The target is an organic solvent tolerance-like N-terminal domain-containing protein from Nitrospirota: MSRRSFRNSVLILIAVFLAGAATGPNKPALKEREPVVITSKRMTAEKLGDKVMFFEDVMLKKEDMTLYSDQLIVFYDAPTKGVKEIEALGNVVVRREGRVALANRALYYSREEKIVLTGDARIVENENQLGGDRITLYLRDDRSVVEGGRVLFYQEKSLDKKLGR

The starting design was a 73-residue minibinder: MEFTVNGIRIKISEEGGKIPSVEIESEDADKTNRYYLALAEDDSFYIRVAAPDDDKAVTVKFDDLGIVVTVEE

Predicted structure:
Amino acid sequence: MSRRSFRNSVLILIAVFLAGAATGPNKPALKEREPVVITSKRMTAEKLGDKVMFFEDVMLKKEDMTLYSDQLIVFYDAPTKGVKEIEALGNVVVRREGRVALANRALYYSREEKIVLTGDARIVENENQLGGDRITLYLRDDRSVVEGGRVLFYQEKSLDKKLGR
Amino acid sequence: MEFTVNGIRIKISEEGGKIPSVEIESEDADKTNRYYLALAEDDSFYIRVAAPDDDKAVTVKFDDLGIVVTVEE
């Protein structure tokens, strides 16, 4: 049928209500793990899409991990109603437990609990630096795998200042 | 369509038969919003959005009828 139904039915249902009824004690379902919190200036999503995009000053925080990037894309898995993958693009910085990883791109796989870093990928821990074509961070057991080369050198203090934490 | 609630600017597009979409930003262009993705086991997709200066959240949900915006008090 035509767009007439779309205009009238789909446009907007704004309920300005009793959100207070839902503001009681924390819901059990949301307590399973600390939530993923993203901050950014702009977010976009489409009804039939399986993704939500975040732009400008993007930061993602999950448990003890913080990620920064220029853009972030969250892919949902409709059957499970959960996050399937998260892609971070541009000037990627991942921080966790005194370790810093840098790349042009990162892809987080929810099911495997791993992050794959590519594009000038490097990982810094204390004063050691290790780079490669691809770095995989396995979050469950704190293991890192570097593929395609390795560069080791002392990191100067200026790296932290340069990253603008 | 565009409206602002709790410091959050929300733009909803359904023009020209396009797929319904939403764009969310802070009313203050220099500030970021907080987006919460730890969704309940509900059958629906949810995003909770809060401005940096406000604890009240806005929930955006997609359902069979369209895009539903719920304002928390």

The site lay mainly along the target's strand from Val37 to Glu46, where the binder's third and fourth strands formed backbone hydrogen bonds. Binder Ile24, Tyr35 and Ile47 gathered around target Met43, while binder Phe62 lay against target Ala45, Glu46 and Lys47. All structures and outcomes here were computed, not measured.

The first trial put valine in place of binder Leu37, and predicted affinity matched the starting design. Valine kept the backbone bond to target Val36 but lost leucine's packing against target Val36, Ile38 and Val74. Binder Phe45 picked up Val74, perhaps compensating. Leucine stayed, since only improvements were carried forward.

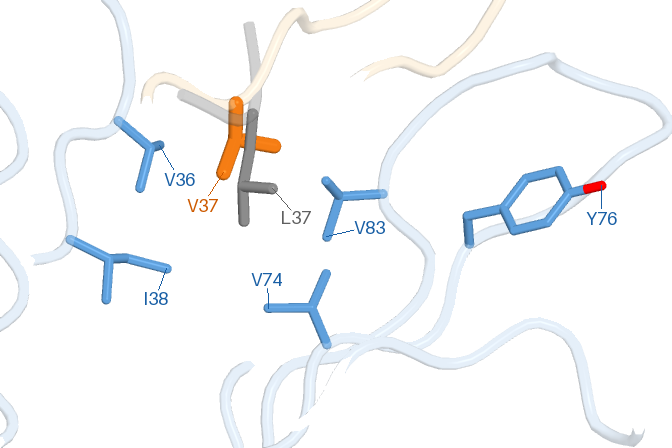
Binder Leu37 (gray) replaced by valine (orange), with target Val36, Ile38 and Val74 among the residues in blue. Dashes in these pictures mark polar contacts in a single prediction; the text counts only contacts that most of the models share.

Isoleucine in place of binder Ala40 was evaluated together with leucine in place of Glu41, and the prediction was unfavorable. Neither original residue had a steady target contact. Isoleucine only grazed target Tyr76 and Lys81, leucine found no partner, and the binder shifted, so the added hydrophobic surface apparently bought little.

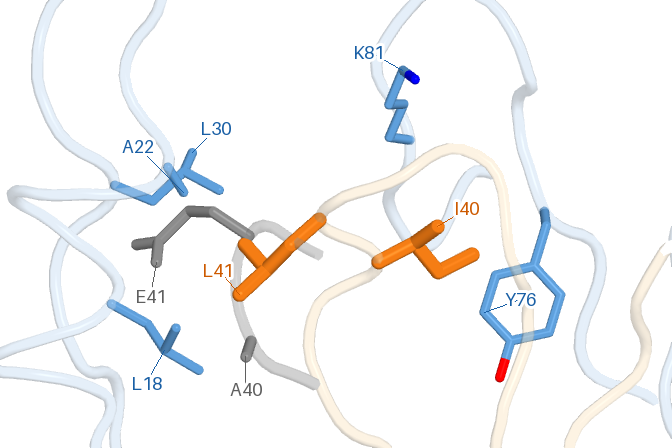
Isoleucine at 40 and leucine at 41 near target Tyr76 and Lys81, with the old binder overlaid on the new pose.

Per the model, valine in place of binder Glu73 probably did not alter affinity. This terminal residue traded glancing contact with target Ala19 and Gly20 for equally light contact with target Val16, Phe17 and Leu18.

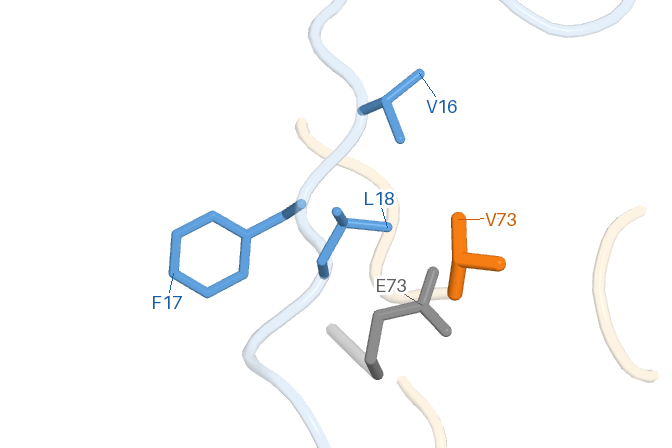
Valine at 73 beside target Val16, Phe17 and Leu18, with the old binder overlaid on the new pose.

With proline in place of binder Ile24 and asparagine in place of Asp63, predicted affinity fell far below the best design so far. Ile24 had both packed against target Met43 and paired with its backbone, and Asp63 had made a backbone hydrogen bond to target Lys47. The variant could not be placed reliably. Proline lacks the amide hydrogen used in strand pairing, making it the likelier culprit, though neither substitution was tested alone.

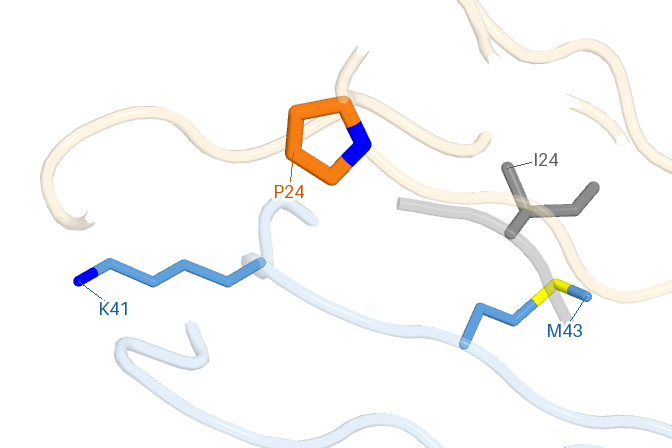
Proline at 24, overlaid on the earlier pose, near target Lys41 and Met43.

Lysine in place of binder Ser21 drew a neutral prediction. The longer side chain kept contact with target Glu46 and reached target Thr44. Binder Asp43 gained a salt bridge to target Lys31, but binder Glu23 lost its bridge to target Arg42 and binder Glu15 approached the like-charged Glu46, so the effects may have cancelled.

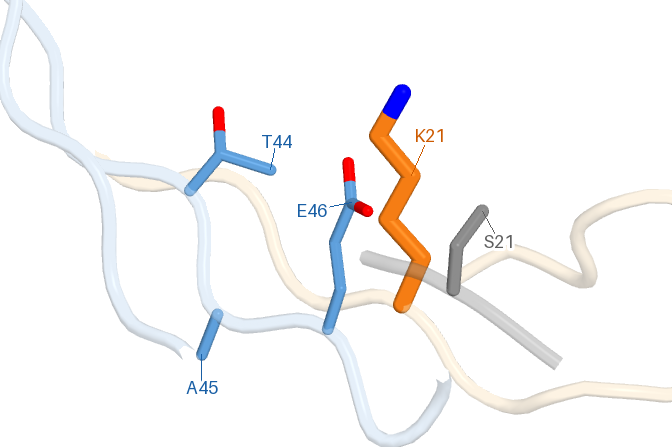
Lysine at 21 alongside target Thr44, Ala45 and Glu46.

Serine in place of binder Phe62, with isoleucine in place of Val69, probably lowered affinity according to the model. Serine touched target Leu48 instead of covering Ala45 through Lys47, and binder Pro20 and Asp63 lost their hydrogen bonds to target Lys47. Position 69 stayed marginal to the interface, so losing the large ring is the more plausible cause.

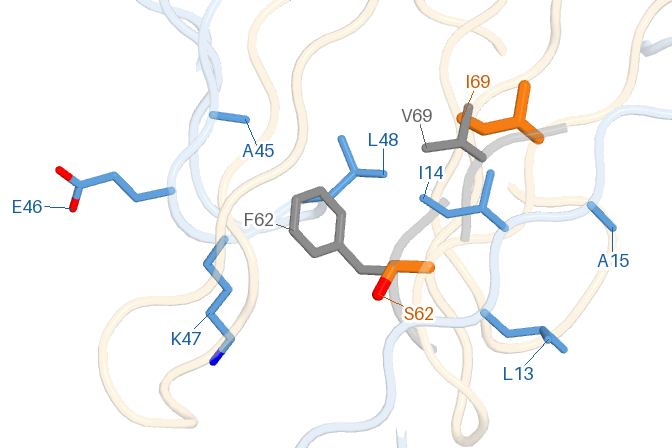
Serine at 62 and isoleucine at 69, with target Leu13 to Ala15 and Ala45 to Leu48.

The next trial put leucine in place of binder Glu14 and tryptophan in place of Ile24, and computed affinity decreased. Position 14 only brushed the target either way. Tryptophan kept the contacts with target Met43 and reached Ala45, but the binder moved. Binder Ser26 gained a backbone bond to target Lys41, while binder Pro20 lost its bond to target Lys47 and Phe62 its packing there. The bulky ring may have disturbed the strand pairing.

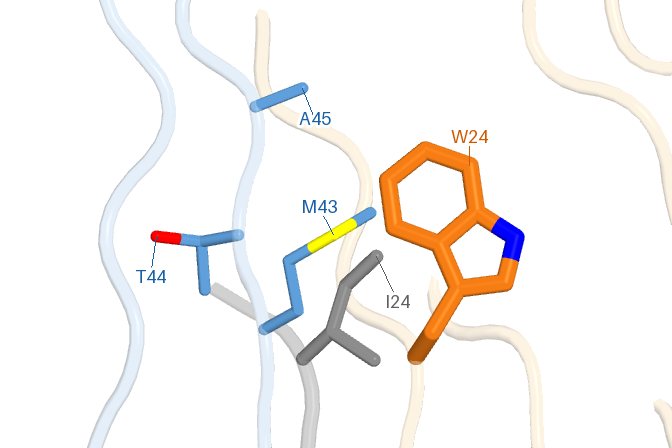
Tryptophan at 24 beside target Met43, Thr44 and Ala45.

Valine in place of binder Pro20 was evaluated next, and the prediction was favorable. The backbone bond to target Lys47 remained and packing against target Val10 disappeared, so the contacts do not explain the gain. Valine suits a β-strand much better than proline and may have steadied this one. This became the best design so far.

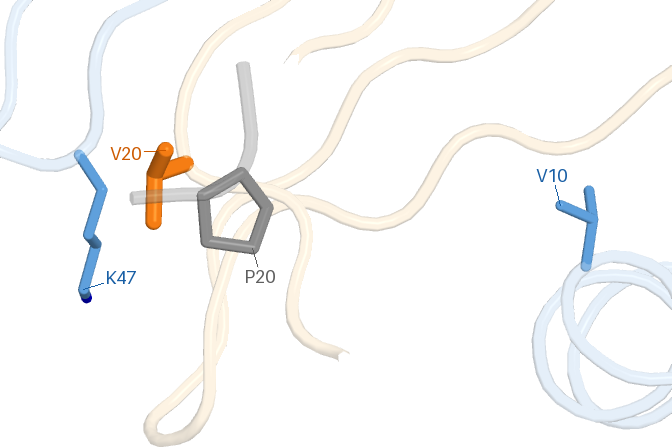
Valine at 20 with target Val10 and Lys47.

On that background, leucine in place of binder Val68 probably left modelled affinity unchanged. The pose moved, but neither side chain made lasting contact with the target.

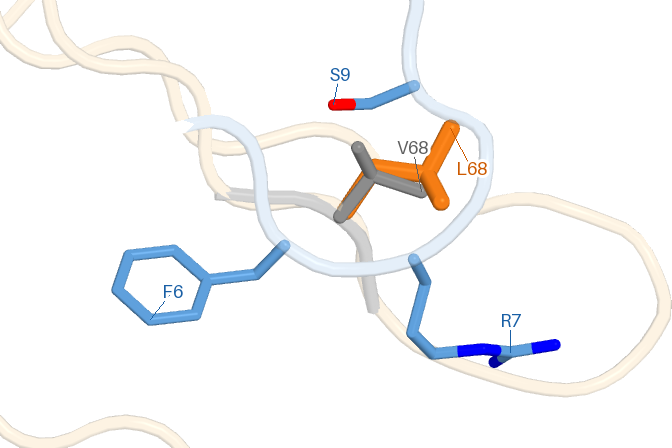
Leucine at 68 with target Phe6, Arg7 and Ser9, the old binder overlaid on the new pose.

With serine in place of binder Asp30, predicted affinity stayed level with the best design so far. Either residue merely skimmed target Lys41 from a loop, and new packing of binder Arg34 against target Val37 and Thr39 brought no evident benefit.

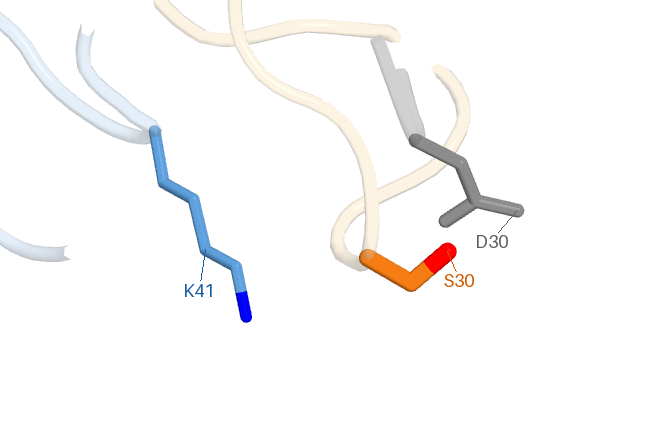
Serine at 30 near target Lys41.

For glutamate in place of binder Asp64, the computed effect was neutral. The negative charge was conserved and contact with target Lys47 stayed faint. Contacts gained elsewhere, including a salt bridge from binder Asp43 to target Lys31, made no apparent difference.

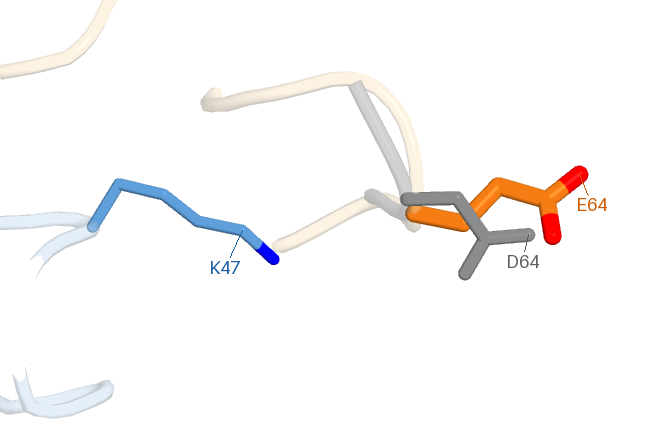
Glutamate at 64 near target Lys47.

Per the model, asparagine in place of binder Asp43 probably had no effect on affinity. Both residues lay at the fringe of target Thr80 and Lys81, suggesting that the charge mattered little there.

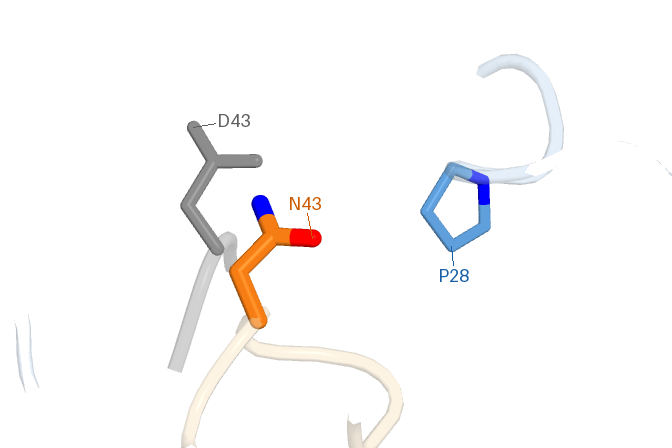
Asparagine at 43 with target Pro28.

Glutamine in place of binder Glu25 came with lysine in place of Leu39, and predicted affinity increased. Glutamate had only grazed target Lys41 and Arg42, whereas glutamine settled against Arg42, and binder Glu23 gained packing against target Thr44. Position 39 had no steady target contact before or after, though lysine might suit an exposed surface better. The credit cannot be divided, and both substitutions joined Val20 in the best design so far.

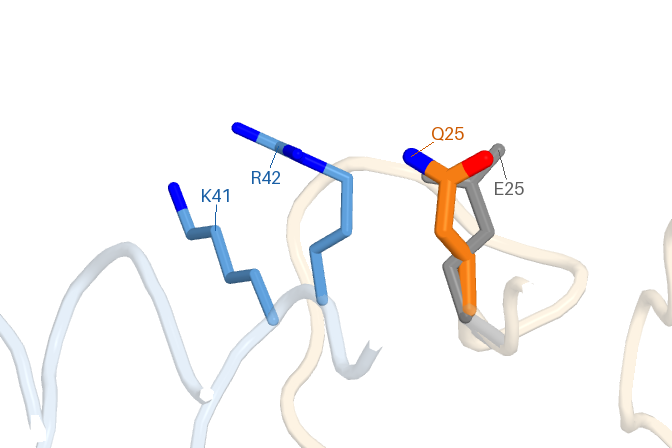
Glutamine at 25 beside target Lys41 and Arg42.

Methionine in place of binder Phe62 was predicted to be neutral. By now the ring contacted target Glu46, Lys47, Asp50, Lys51, Val52 and Tyr76. Methionine retained Lys47, Asp50 and Tyr76, suggesting that another sizeable nonpolar side chain could serve.

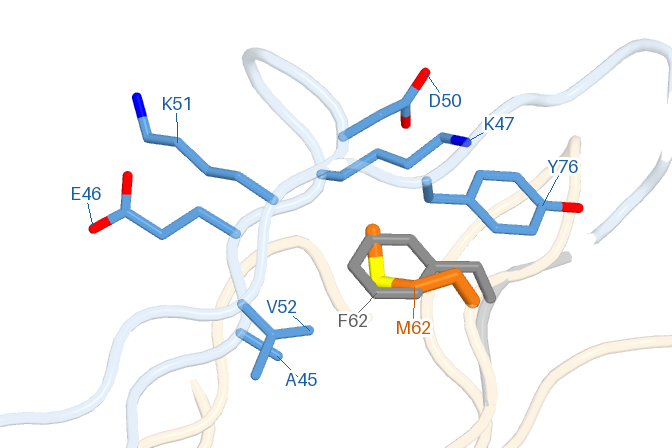
Methionine at 62 among target Lys47, Asp50 and Tyr76, with the old binder overlaid on the new pose.

According to the model, arginine in place of binder Ile47 probably lowered affinity, and by a large margin. Isoleucine had rested against target Met43 and Val52, while arginine held no steady contact, and packing against target Ser40, Thr44 and Lys81 was lost elsewhere. A long, charged side chain presumably could not be accommodated in this hydrophobic patch.

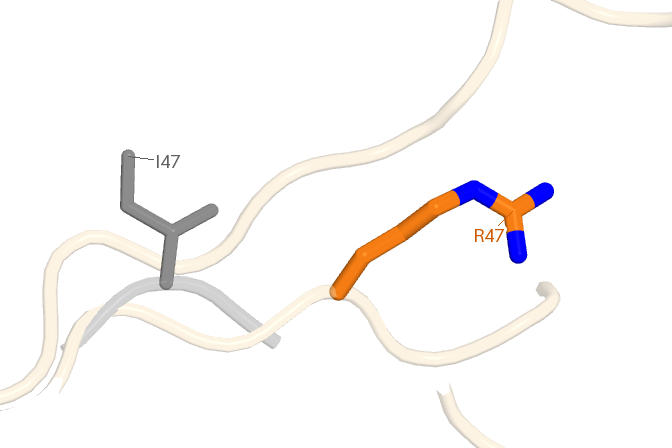
Arginine at 47, with the old binder overlaid on the new pose and no target residue close enough to draw.

With prolines in place of binder Ser26 and Ala29, computed affinity matched the best design so far. Pro26 made firmer contact with target Lys41, Pro29 still only brushed it, and binder Tyr35 gained a hydrogen bond to its backbone. Proline may have been tolerated because neither replaced residue had paired with the target's backbone.

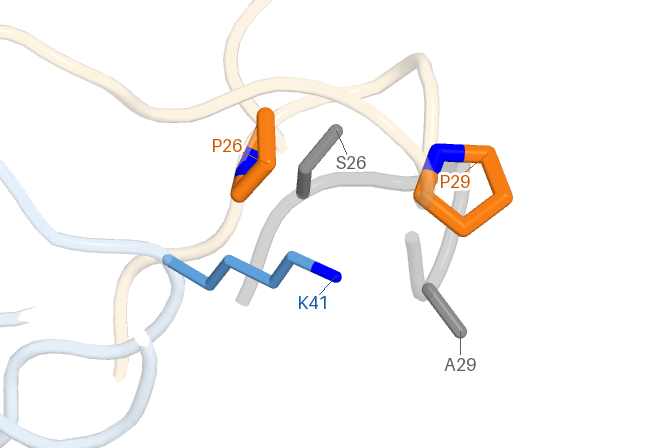
Prolines at 26 and 29 near target Lys41.

Glycine in place of binder Ala40 was evaluated with methionine in place of Phe62, and the prediction was unfavorable. Methionine kept target Asp50 and Tyr76, adding a backbone bond to the latter, but lost the ring's other contacts, and binder Ser44 came away from target Lys81. Since methionine alone had been neutral, glycine or the combination seems responsible. Position 40 had no steady target contact either way, so glycine may have acted by loosening the binder's fourth strand.

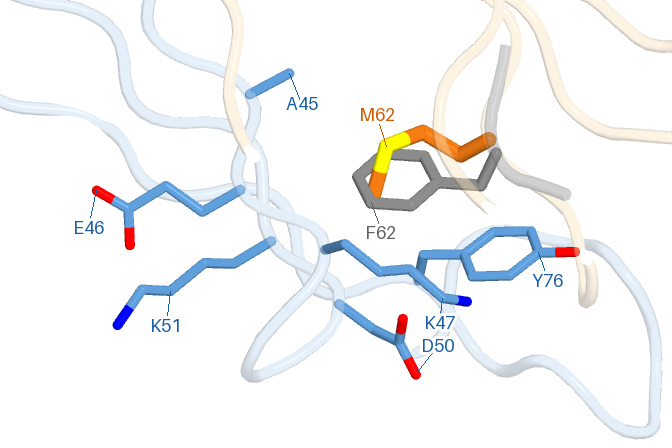
Methionine at 62 near target Asp50 and Tyr76, with the old binder overlaid on the new pose.

Valine in place of binder Ile47 probably did not change modelled affinity. The shorter side chain lost target Met43 but kept Val52, which was apparently enough for a residue that remained branched and nonpolar.

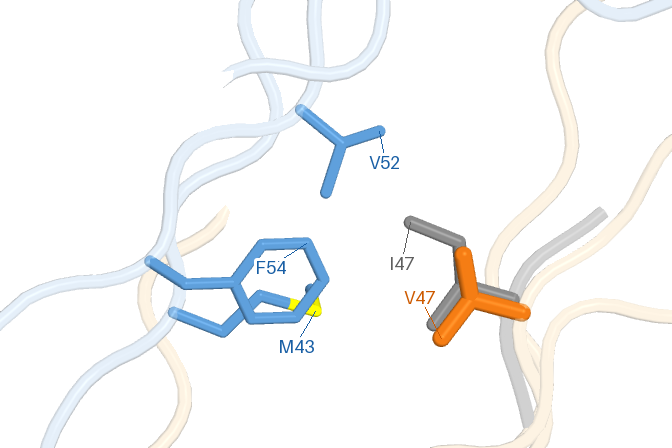
Valine at 47 with target Met43, Val52 and Phe54.

The best design overall carried Val20, Gln25 and Lys39, and was predicted to bind far better than the start, with a confidently modelled interface: MEFTVNGIRIKISEEGGKIVSVEIQSEDADKTNRYYLAKAEDDSFYIRVAAPDDDKAVTVKFDDLGIVVTVEE

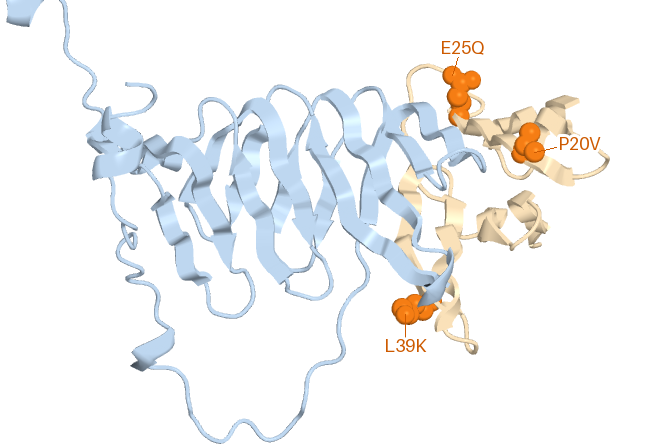
The whole complex, with the target pale blue, the binder pale orange and the substituted side chains as orange spheres.

The predictions favor a binder that pairs backbone to backbone with this target: binder positions 20, 22 and 24 with target Lys47, Ala45 and Met43, positions 33, 35 and 37 with target Ser40, Ile38 and Val36, and position 45 with target Lys81. Strand-forming residues such as valine at 20 and isoleucine at 24 appear to suit that job.

For side chains, they favor isoleucine or valine at binder position 47 and phenylalanine or methionine at 62. Binder Tyr35 and Phe45, never varied, supplied aromatic packing around target Met43 and Tyr76, respectively. Polar Glu23 and Gln25 met target Arg42, with Gln25 supported only in company with Lys39. The clearest thing to avoid is arginine at 47. Paired substitutions also argue, less directly, against proline or tryptophan at 24, serine at 62, and glycine or isoleucine at 40.